# Side-chain replacements in an antibody Fv designed against Protocadherin Fat 4

The target was a cadherin domain of human Protocadherin Fat 4.

Target sequence: LQAIESVNVVENWQAGHSIFQAKAVDPDEGVNGMVLYSLKQNPKNLFAINEKNGTISLLGPLDVHAGSYQIEILASDMGVPQLSSSVILTVYVHDVNDNSPVF

Starting Fv, numbered sequentially along each chain: VH: QVQLVQSGAEVKKPGASVKVSCKASGYTSTNYFMHWVRQAPGQGLEWMGRIDDSEGYTKYAPRLQDRVTMTRDTSTSTVYMELSSLRSEDTAVYYCARSTDVDDDEYQPMLYWGQGTTVTVSS VL: DVVMTQSPLSLPVTLGQPASISCKSSQSLLDNFGNNLLNWFQQRPGQSPRRLIYKASNRQSGVPDRFSGSGSGTDFTLKISRVEAEDVGVYYCMQSLLDPITFGQGTRLEIK

Structure prediction before any mutation:
Amino acid sequence: LQAIESVNVVENWQAGHSIFQAKAVDPDEGVNGMVLYSLKQNPKNLFAINEKNGTISLLGPLDVHAGSYQIEILASDMGVPQLSSSVILTVYVHDVNDNSPVF
Amino acid sequence: QVQLVQSGAEVKKPGASVKVSCKASGYTSTNYFMHWVRQAPGQGLEWMGRIDDSEGYTKYAPRLQDRVTMTRDTSTSTVYMELSSLRSEDTAVYYCARSTDVDDDEYQPMLYWGQGTTVTVSS
Amino acid sequence: DVVMTQSPLSLPVTLGQPASISCKSSQSLLDNFGNNLLNWFQQRPGQSPRRLIYKASNRQSGVPDRFSGSGSGTDFTLKISRVEAEDVGVYYCMQSLLDPITFGQGTRLEIK
């Protein structure tokens, strides 16, 4: 089915930690079996991606008033010719719970 | 091997400011965070905030956000923490602590630690 | 803010005996991948803190295998299977899921 993905993140998520891991499959073997990940769309440079494993991490503050951010993830093989595909990840930003933590 | 070397001890009067430096060496820079953590005498650890190396985004602990400023000088691999309007309760050892790279498989926010900088606030 | 509560705060132990330190968080520390973002640090007298455990149960490289971490969600434990003299110091848990980053109060381990 379609590679349209979403993830929910609270606005006070600690930057640096992963929010999502992209996974693409290349049916080729050997050198052509390697997939490299990049961000084709990266709003305000707020996100980072691990080139080799597709892990997306937060670099900076999320604005809850934006509601969401859209990130375009590109996966490219190392084949000849090179083939690529993309997926849109929607990052939904939620308010910090304003109630003090209680049990 | 990452090494973090902090500036020397400071003695300050109430109302003054202090600026502590943390210089990183032994590493080629990529995306990482530098955190600041302080420890008052006989007390536990308190996170003060962080600054990221690539974009310079900051996040400060709410208790300190109107008095703390963190900056970086990428040409010297040095970050600075400045705390203003000092009070006696700001007497503490101030540590810098560096994360692994943000895109590391096993991201860790505070893997490397500086030696600490003692700041004493007394009249 | 996520409150981190350690117990005990003072832990006298006989050399060679096990030690156990509890850390409880005021809310779940699970991330989107099911990892518990709970860390353990050791601070020997006069030294900077040193990471022991990340993601609740993973030992940092160079940490002896007598140290182990366990727990999930809100309840976590650090264990030392056989305490050695070099283990004297203060142990802190730290949550790294949400800002602000918060530490437990510390547990002072001493040899009795």

Every effect described here, like every structure, was computed rather than measured.

## 1. Heavy Tyr57 to Leu

Replacing heavy Tyr57 with Leu in CDR-H2 gave a variant that ranked about level with the starting Fv, which remained the template, the best design so far. The tyrosine had hydrogen-bonded to the backbone of target Lys44 and rested against Leu46, Gly60 and Pro61. Leucine only grazed target Leu59 and Gly60. The contacts did not explain why this loss was tolerated.

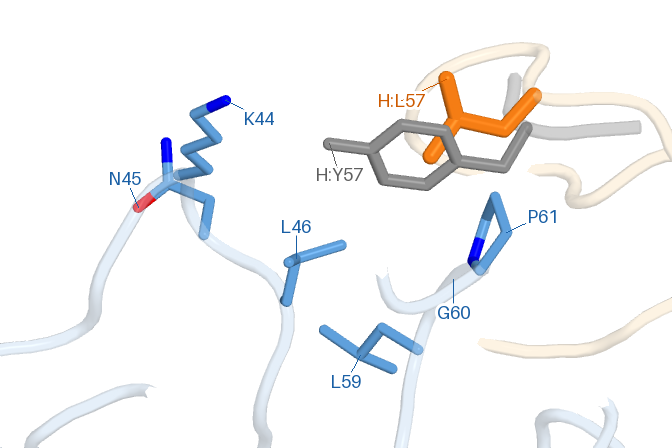
Heavy Tyr57 (gray) to Leu (orange), with target residues including Lys44, Leu46, Gly60 and Pro61 in blue. The close-ups each come from a single predicted structure, whose polar contacts are dashed; a bond that most other predictions lack is treated as absent in the text.

## 2. Heavy Ser29 to Phe; light Phe33 to Leu and Ser96 to Asp

These three replacements left the ranking essentially unchanged. Heavy position 29 made no lasting contact with either side chain. In CDR-L1, light Leu33 kept the ring's contacts with target Ser18, Phe20 and Gln21, while light Asn32 took over the packing against Ile19. In CDR-L3, light Asp96 preserved a side-chain hydrogen bond to target His17.

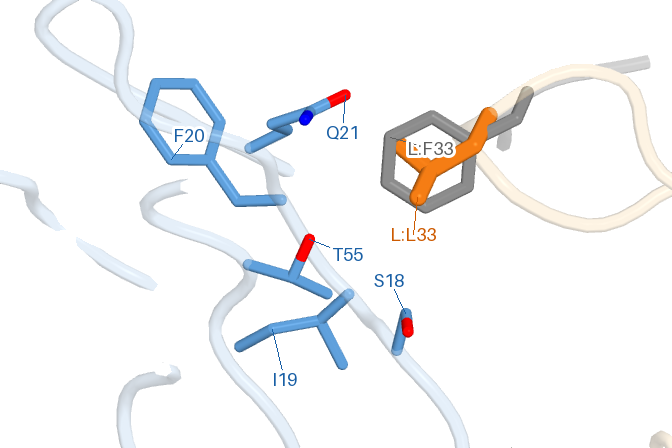
Light Phe33 to Leu beside target Ser18, Ile19, Phe20 and Gln21.

## 3. Heavy Asp103 to Leu; light Ser96 to Asp and Leu97 to Met

This variant slightly outperformed the template in silico and took its place. In CDR-H3, heavy Leu103 kept the backbone hydrogen bond to target Asn50 and added packing against Ala48 and Ile49. The light replacements preserved the existing contacts with target Trp13, Gln14 and His17. Exchanging a carboxylate for a nonpolar group beside nonpolar strand residues plausibly helped, although no replacement was tested alone.

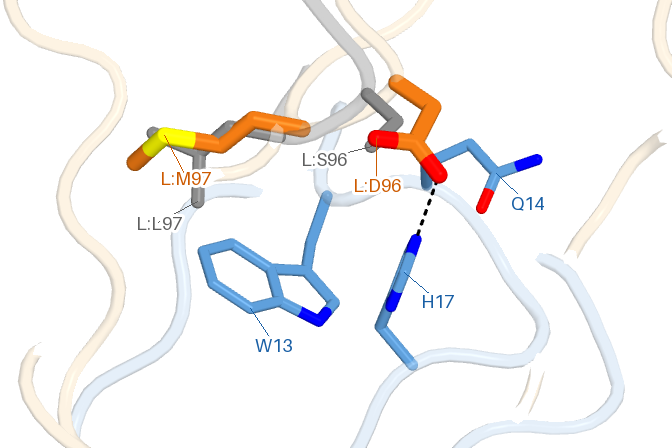
Light Leu97 to Met and Ser96 to Asp, with target Trp13, Gln14 and His17.

## 4. Light Ile101 to Tyr

Tyrosine at this CDR-L3 position was predicted to destabilize the complex severely and was discarded. Like isoleucine, it lay against target Gln14, and it even added a hydrogen bond. However, light Met97 lost its packing against target Trp13, as did light Asp99 against Gln14. The large ring may have crowded the loop out of its close fit.

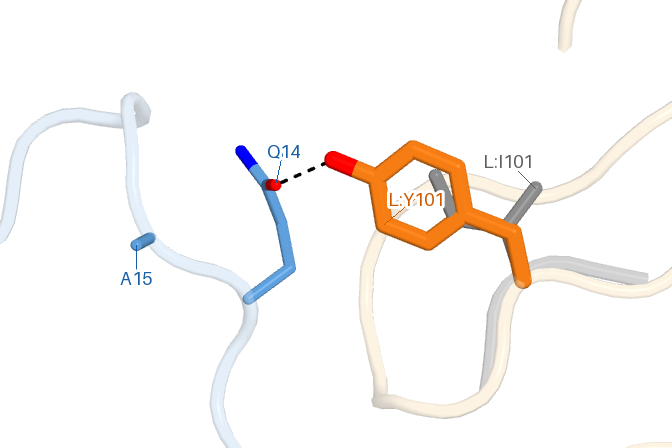
Light Ile101 to Tyr near target Gln14 and Ala15.

## 5. Light Gln60 to Ala and Met97 to Leu

The pair ranked on a par with the template and was not kept. Light position 60, in CDR-L2, had no persistent target contact. The restored light Leu97 touched target Trp13 and made a backbone-to-backbone hydrogen bond with Gln14, just as methionine had, suggesting that either nonpolar side chain served.

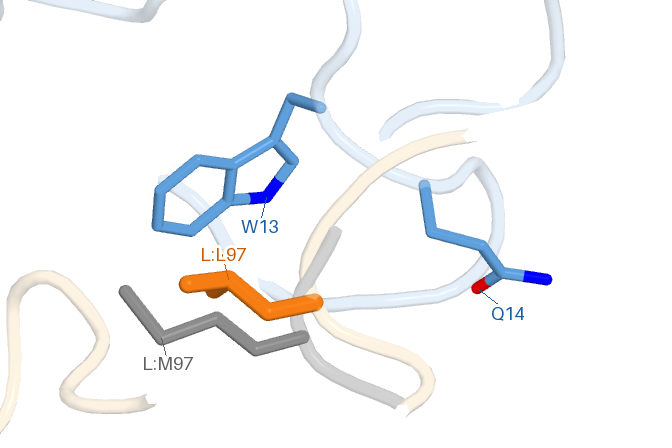
Light Met97 to Leu beside target Trp13 and Gln14.

## 6. Heavy Asp105 to Gln; light Phe33 to Val

Together these replacements ranked lower than the template. Heavy position 105, in CDR-H3, only brushed the target near Asn53 in either form. Light Phe33 had covered target Ser18, Ile19 and Phe20, whereas valine scarcely reached Ser18. Valine was probably too short for this surface, though the heavy replacement may also have contributed.

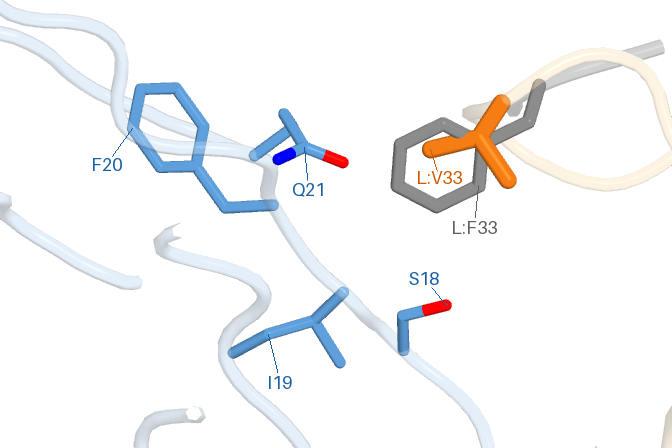
Light Phe33 to Val facing target Ser18, Ile19, Phe20 and Gln21.

## 7. Heavy Tyr107 to His; light Met97 to Gly

The variant underperformed in silico. In CDR-H3, heavy His107 retained the tyrosine's contact with target Gly16 but lost His17. Light Gly97 kept the backbone bond to target Gln14 but had no side chain to lay against Trp13, which light Leu37 now touched. Either loss of packing, or glycine's flexibility, could have been responsible.

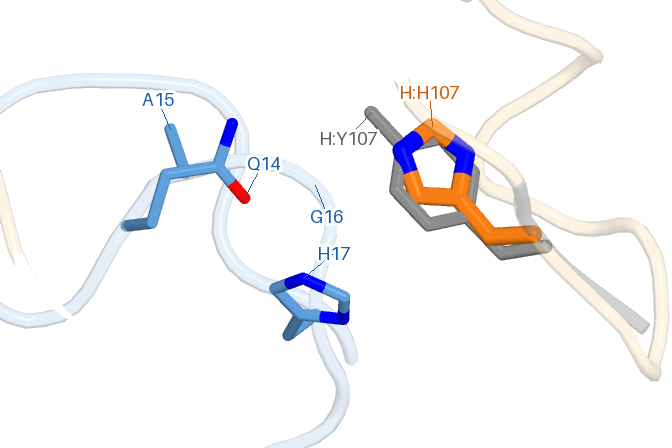
Heavy Tyr107 to His near target Gly16 and His17.

## 8. Heavy Phe33 to Tyr and Leu103 to Asp

This combination was predicted to destabilize the complex. In CDR-H1, heavy Tyr33 gained a hydrogen bond to the backbone of target Leu59 but gave up contact with Gly16. Heavy Asp103 kept its backbone bond to target Asn50 while losing Ala48 and Ile49. The result fitted a preference for leucine at heavy position 103 without isolating it.

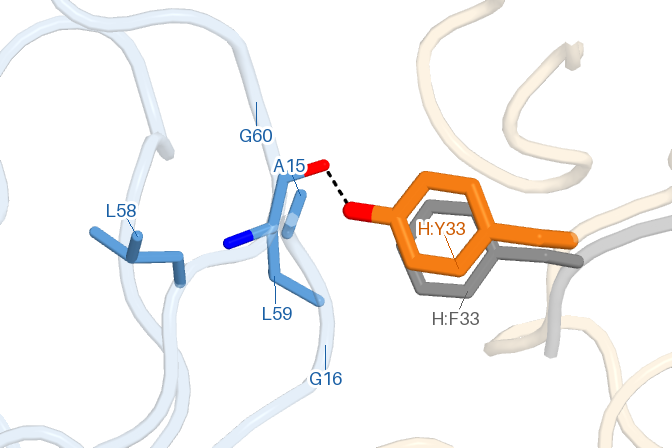
Heavy Phe33 to Tyr among target Ala15, Gly16 and Leu59.

## 9. Light Asp31 to Ile

With this single CDR-L1 replacement, the design ranked lower. Isoleucine packed against target Trp13, which aspartate had only skimmed, but nearby light Phe33 lost target Ser18, Ile19 and Phe20. The branched side chain may have rearranged the loop, gaining a local nonpolar contact at the expense of a broader one.

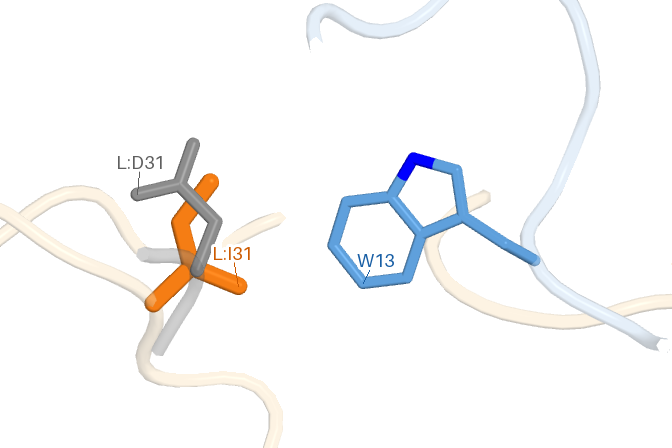
Light Asp31 to Ile beside target Trp13.

## 10. Heavy His35 to Asn and Tyr107 to Leu

The template outperformed this variant in silico. In CDR-H1, heavy Asn35 lost the histidine's marginal contact with target Gln14. Heavy Leu107 reached target Gly16 but not His17, which heavy Pro109 now touched. CDR-H3 also gained backbone bonds to target Asn50 and Asn53 while heavy Leu103 left Ala48 and Ile49, suggesting an unfavorable shift of the loop.

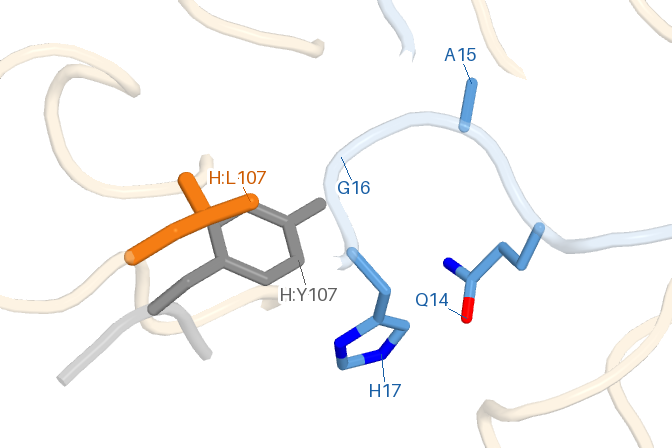
Heavy Tyr107 to Leu near target Gly16 and His17.

## 11. Light Leu98 to Gln

Glutamine at this CDR-L3 position probably ranked lower, and the template stood. Leucine had contacted both target Asn12 and Trp13. Glutamine touched and hydrogen-bonded to Asn12 alone, and light Asp96 lost its backbone bond to target His17. The new polar contact may not have repaid the lost packing against the indole ring.

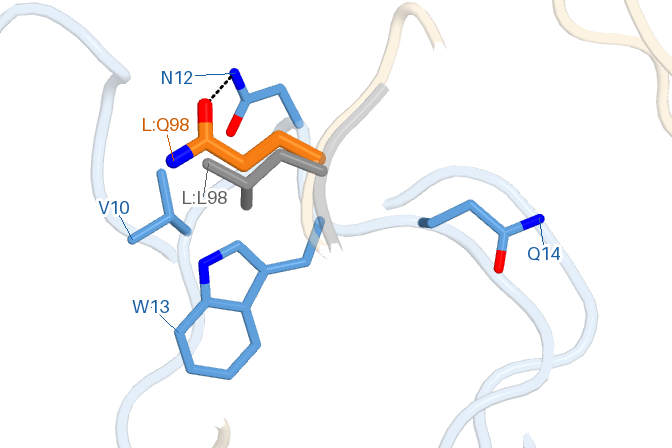
Light Leu98 to Gln with target Asn12, Trp13 and Gln14.

## 12. Heavy Glu55 to Lys; light Ile101 to Thr

These replacements were predicted to stabilize the complex, and both entered the template. In CDR-H2, heavy Lys55 reversed the charge and only grazed target Asn45, against which glutamate had packed. Light Thr101 exchanged packing against target Gln14 for a hydrogen bond, and light Asp99 and the backbone of light Asp96 also bonded to that glutamine. A small hydroxyl-bearing residue may have allowed a polar network that bulky tyrosine could not, but the two replacements were not separated.

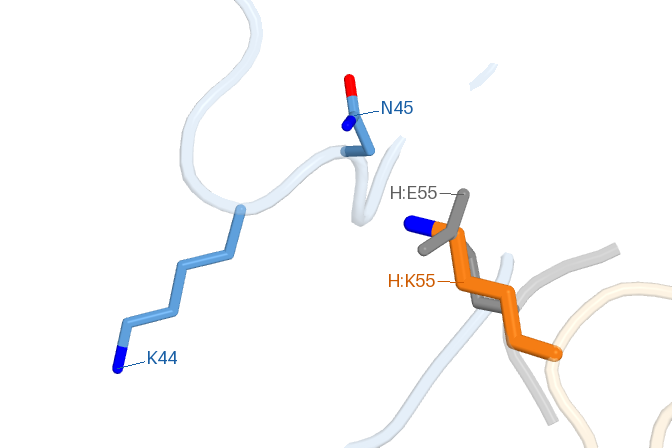
Heavy Glu55 to Lys near target Lys44 and Asn45.

## 13. Heavy Tyr107 to Ser and Pro109 to Phe; light Asp99 to Thr

The triple variant ranked below the new template. Heavy Ser107 lost the tyrosine's contacts with target Gly16 and His17, and heavy Phe109 touched Gln14 and Gly16 where proline had touched His17. Light Thr99 still hydrogen-bonded to target Asn12 and Gln14. Uncovering target His17 was a plausible cost, though not an isolated one.

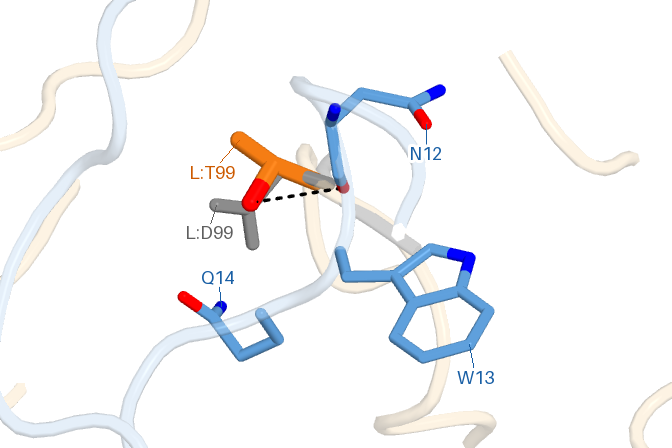
Light Asp99 to Thr beside target Asn12, Trp13 and Gln14.

## 14. Heavy Ser29 to Phe

On its own, this CDR-H1 replacement made no appreciable difference in silico and was not retained. Neither side chain engaged the target steadily. Changes elsewhere may have offset one another: heavy Asp105 gained a hydrogen bond to target Asn53, for example, while light Leu98 lost target Trp13.

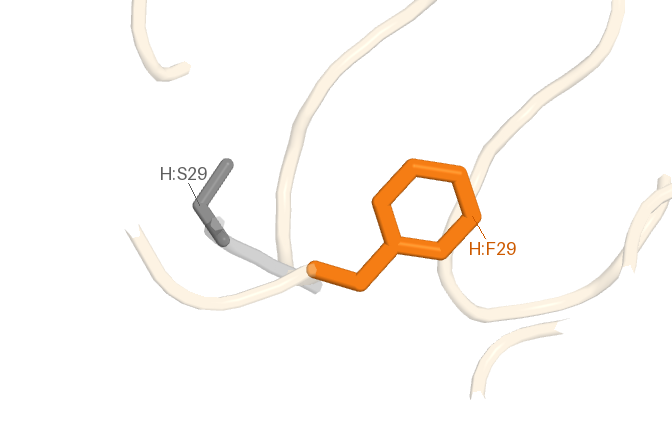
Heavy Ser29 to Phe, with no target residue close enough to be drawn.

## 15. Heavy Asp52 to Leu

Leucine at this CDR-H2 position ranked higher, and the variant became the template. Aspartate had hardly reached target Leu59. Leucine packed against it, as heavy Lys55 and Tyr57 now did too. Heavy Tyr57 also gained a bond to the backbone of target Asn45 while leaving Pro61. Replacing a carboxylate with a hydrocarbon group apparently let the loop close around the target's leucine.

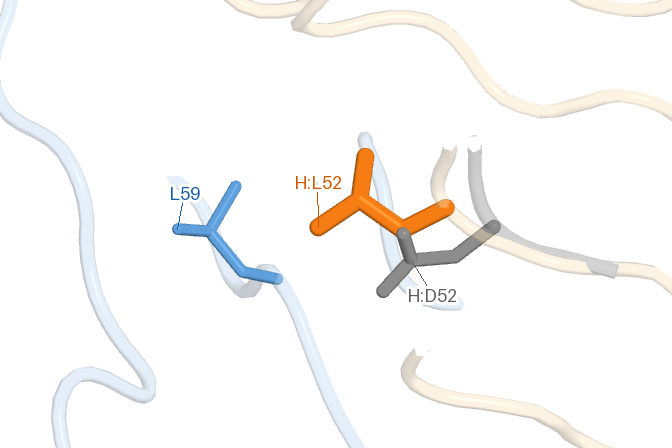
Heavy Asp52 to Leu beside target Leu59.

## 16. Light Asp99 to His

The ranking hardly moved with this CDR-L3 replacement, so aspartate stayed. Histidine kept the backbone-to-backbone bond with target Asn12 and packed against it, but lost Gln14, to which heavy Arg50 now hydrogen-bonded. The main chain seemed to matter more here than the identity of the side chain.

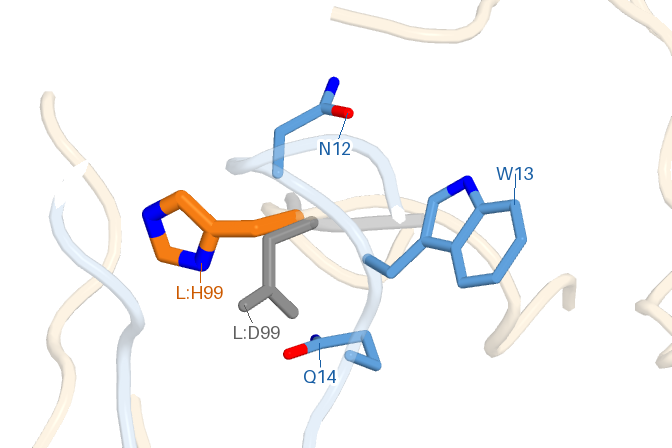
Light Asp99 to His with target Asn12, Trp13 and Gln14.

## 17. Light Phe33 to Leu and Asp99 to Asn

This variant roughly matched the template in silico without displacing it. Light Leu33 held target Ser18 and Phe20 but not Ile19. Light Asn99 kept the aspartate's bonds and added others to the backbone of target Asn12 and Trp13, as its amide donor allowed. Lost bonds elsewhere, including that from light Asp96 to target Gln14, may have balanced these gains.

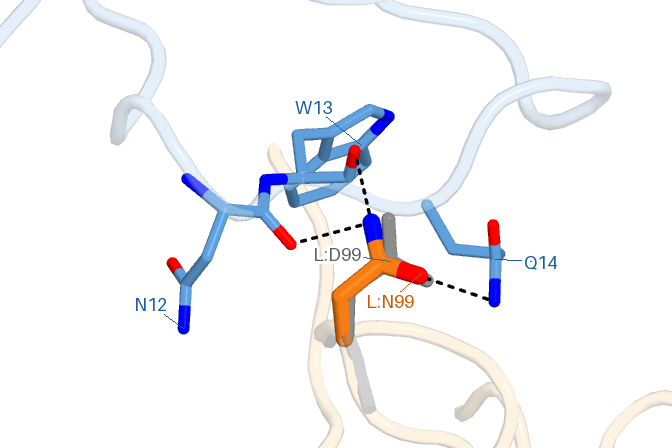
Light Asp99 to Asn near target Asn12, Trp13 and Gln14.

## 18. Heavy Lys55 to Arg; light Phe33 to Leu

A less stable complex was predicted for this pair. Heavy Arg55 bonded to the backbone of target Asn45 instead of packing against Leu59, and heavy Phe33 and Leu52 lost that leucine as well. Light Leu33 again gave up target Ile19. Since it had been tolerated in two other combinations, disruption around target Leu59 was the likelier cause.

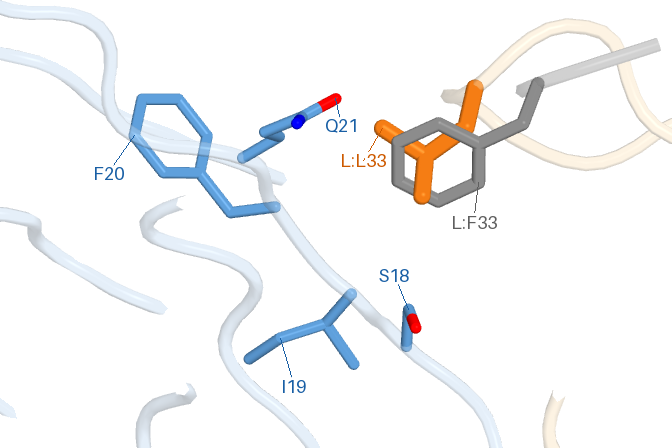
Light Phe33 to Leu facing target Ser18, Ile19, Phe20 and Gln21.

## 19. Heavy Val102 to Ile and Leu103 to Trp; light Asp96 to Gln

The three replacements together underperformed the template in silico. Heavy Trp103 spanned target Ala48, Ile49 and Asn50, but heavy Ile102 lost the valine's close fit against Gly16 and Leu59. Heavy Phe33 and Lys55 also left target Leu59. Light Gln96 kept its bonds to target His17 but not to Gln14. The added bulk may have loosened the surrounding interface.

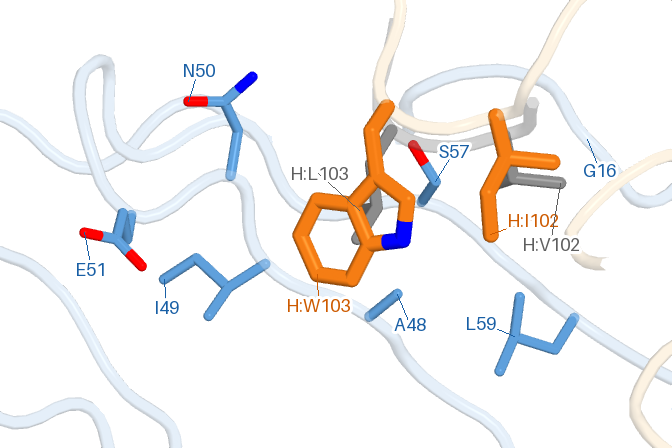
Heavy Leu103 to Trp and Val102 to Ile, with target Gly16, Ala48, Ile49, Asn50 and Leu59.

## The final design

Variant 15 was the best overall and ranked far higher than the starting Fv, although its interface was predicted with only moderate confidence. It carried heavy Asp52 to Leu, Glu55 to Lys and Asp103 to Leu, together with light Ser96 to Asp, Leu97 to Met and Ile101 to Thr.

Final sequence: VH: QVQLVQSGAEVKKPGASVKVSCKASGYTSTNYFMHWVRQAPGQGLEWMGRILDSKGYTKYAPRLQDRVTMTRDTSTSTVYMELSSLRSEDTAVYYCARSTDVLDDEYQPMLYWGQGTTVTVSS VL: DVVMTQSPLSLPVTLGQPASISCKSSQSLLDNFGNNLLNWFQQRPGQSPRRLIYKASNRQSGVPDRFSGSGSGTDFTLKISRVEAEDVGVYYCMQDMLDPTTFGQGTRLEIK

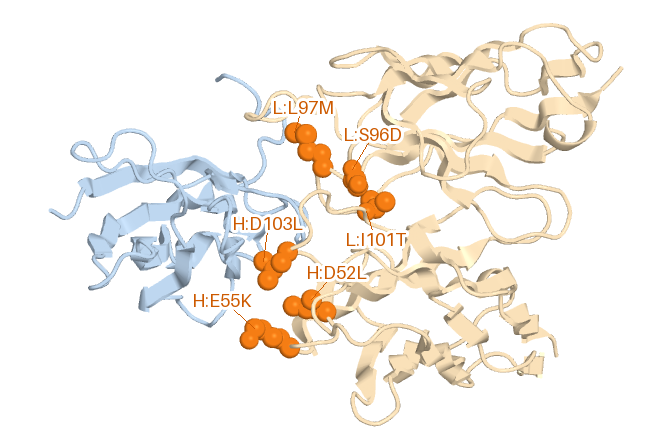
The final complex, with the target pale blue, the binder pale orange and side chains that differ from the start as orange spheres.

## What the predictions favored

The predictions favored nonpolar packing around target Leu59. Leucine at heavy position 52 was the only replacement to improve the ranking on its own, joining heavy Phe33, Lys55, Tyr57 and Val102 at that site. Heavy Leu103 also appeared to suit target Ala48 and Ile49, though that evidence came from combined replacements.

Along the target loop from Asn12 to His17, they favored backbone hydrogen bonds from CDR-L3, leucine or methionine at light position 97, probably leucine at light 98, and a compact residue such as threonine at light 101 facing Gln14. Light position 99 accepted aspartate, asparagine or histidine. Heavy Tyr107 covered target Gly16 and His17, and every variant lacking it ranked lower, always with other replacements present. Light position 33 appeared to need the reach of phenylalanine or leucine toward target Phe20.

The clearest replacements to avoid were tyrosine at light position 101 and isoleucine at light 31. Arginine at heavy 55 and added bulk at heavy 102 and 103 were also suspect. In each of these variants, a new local contact came at the price of packing that neighboring residues had already made.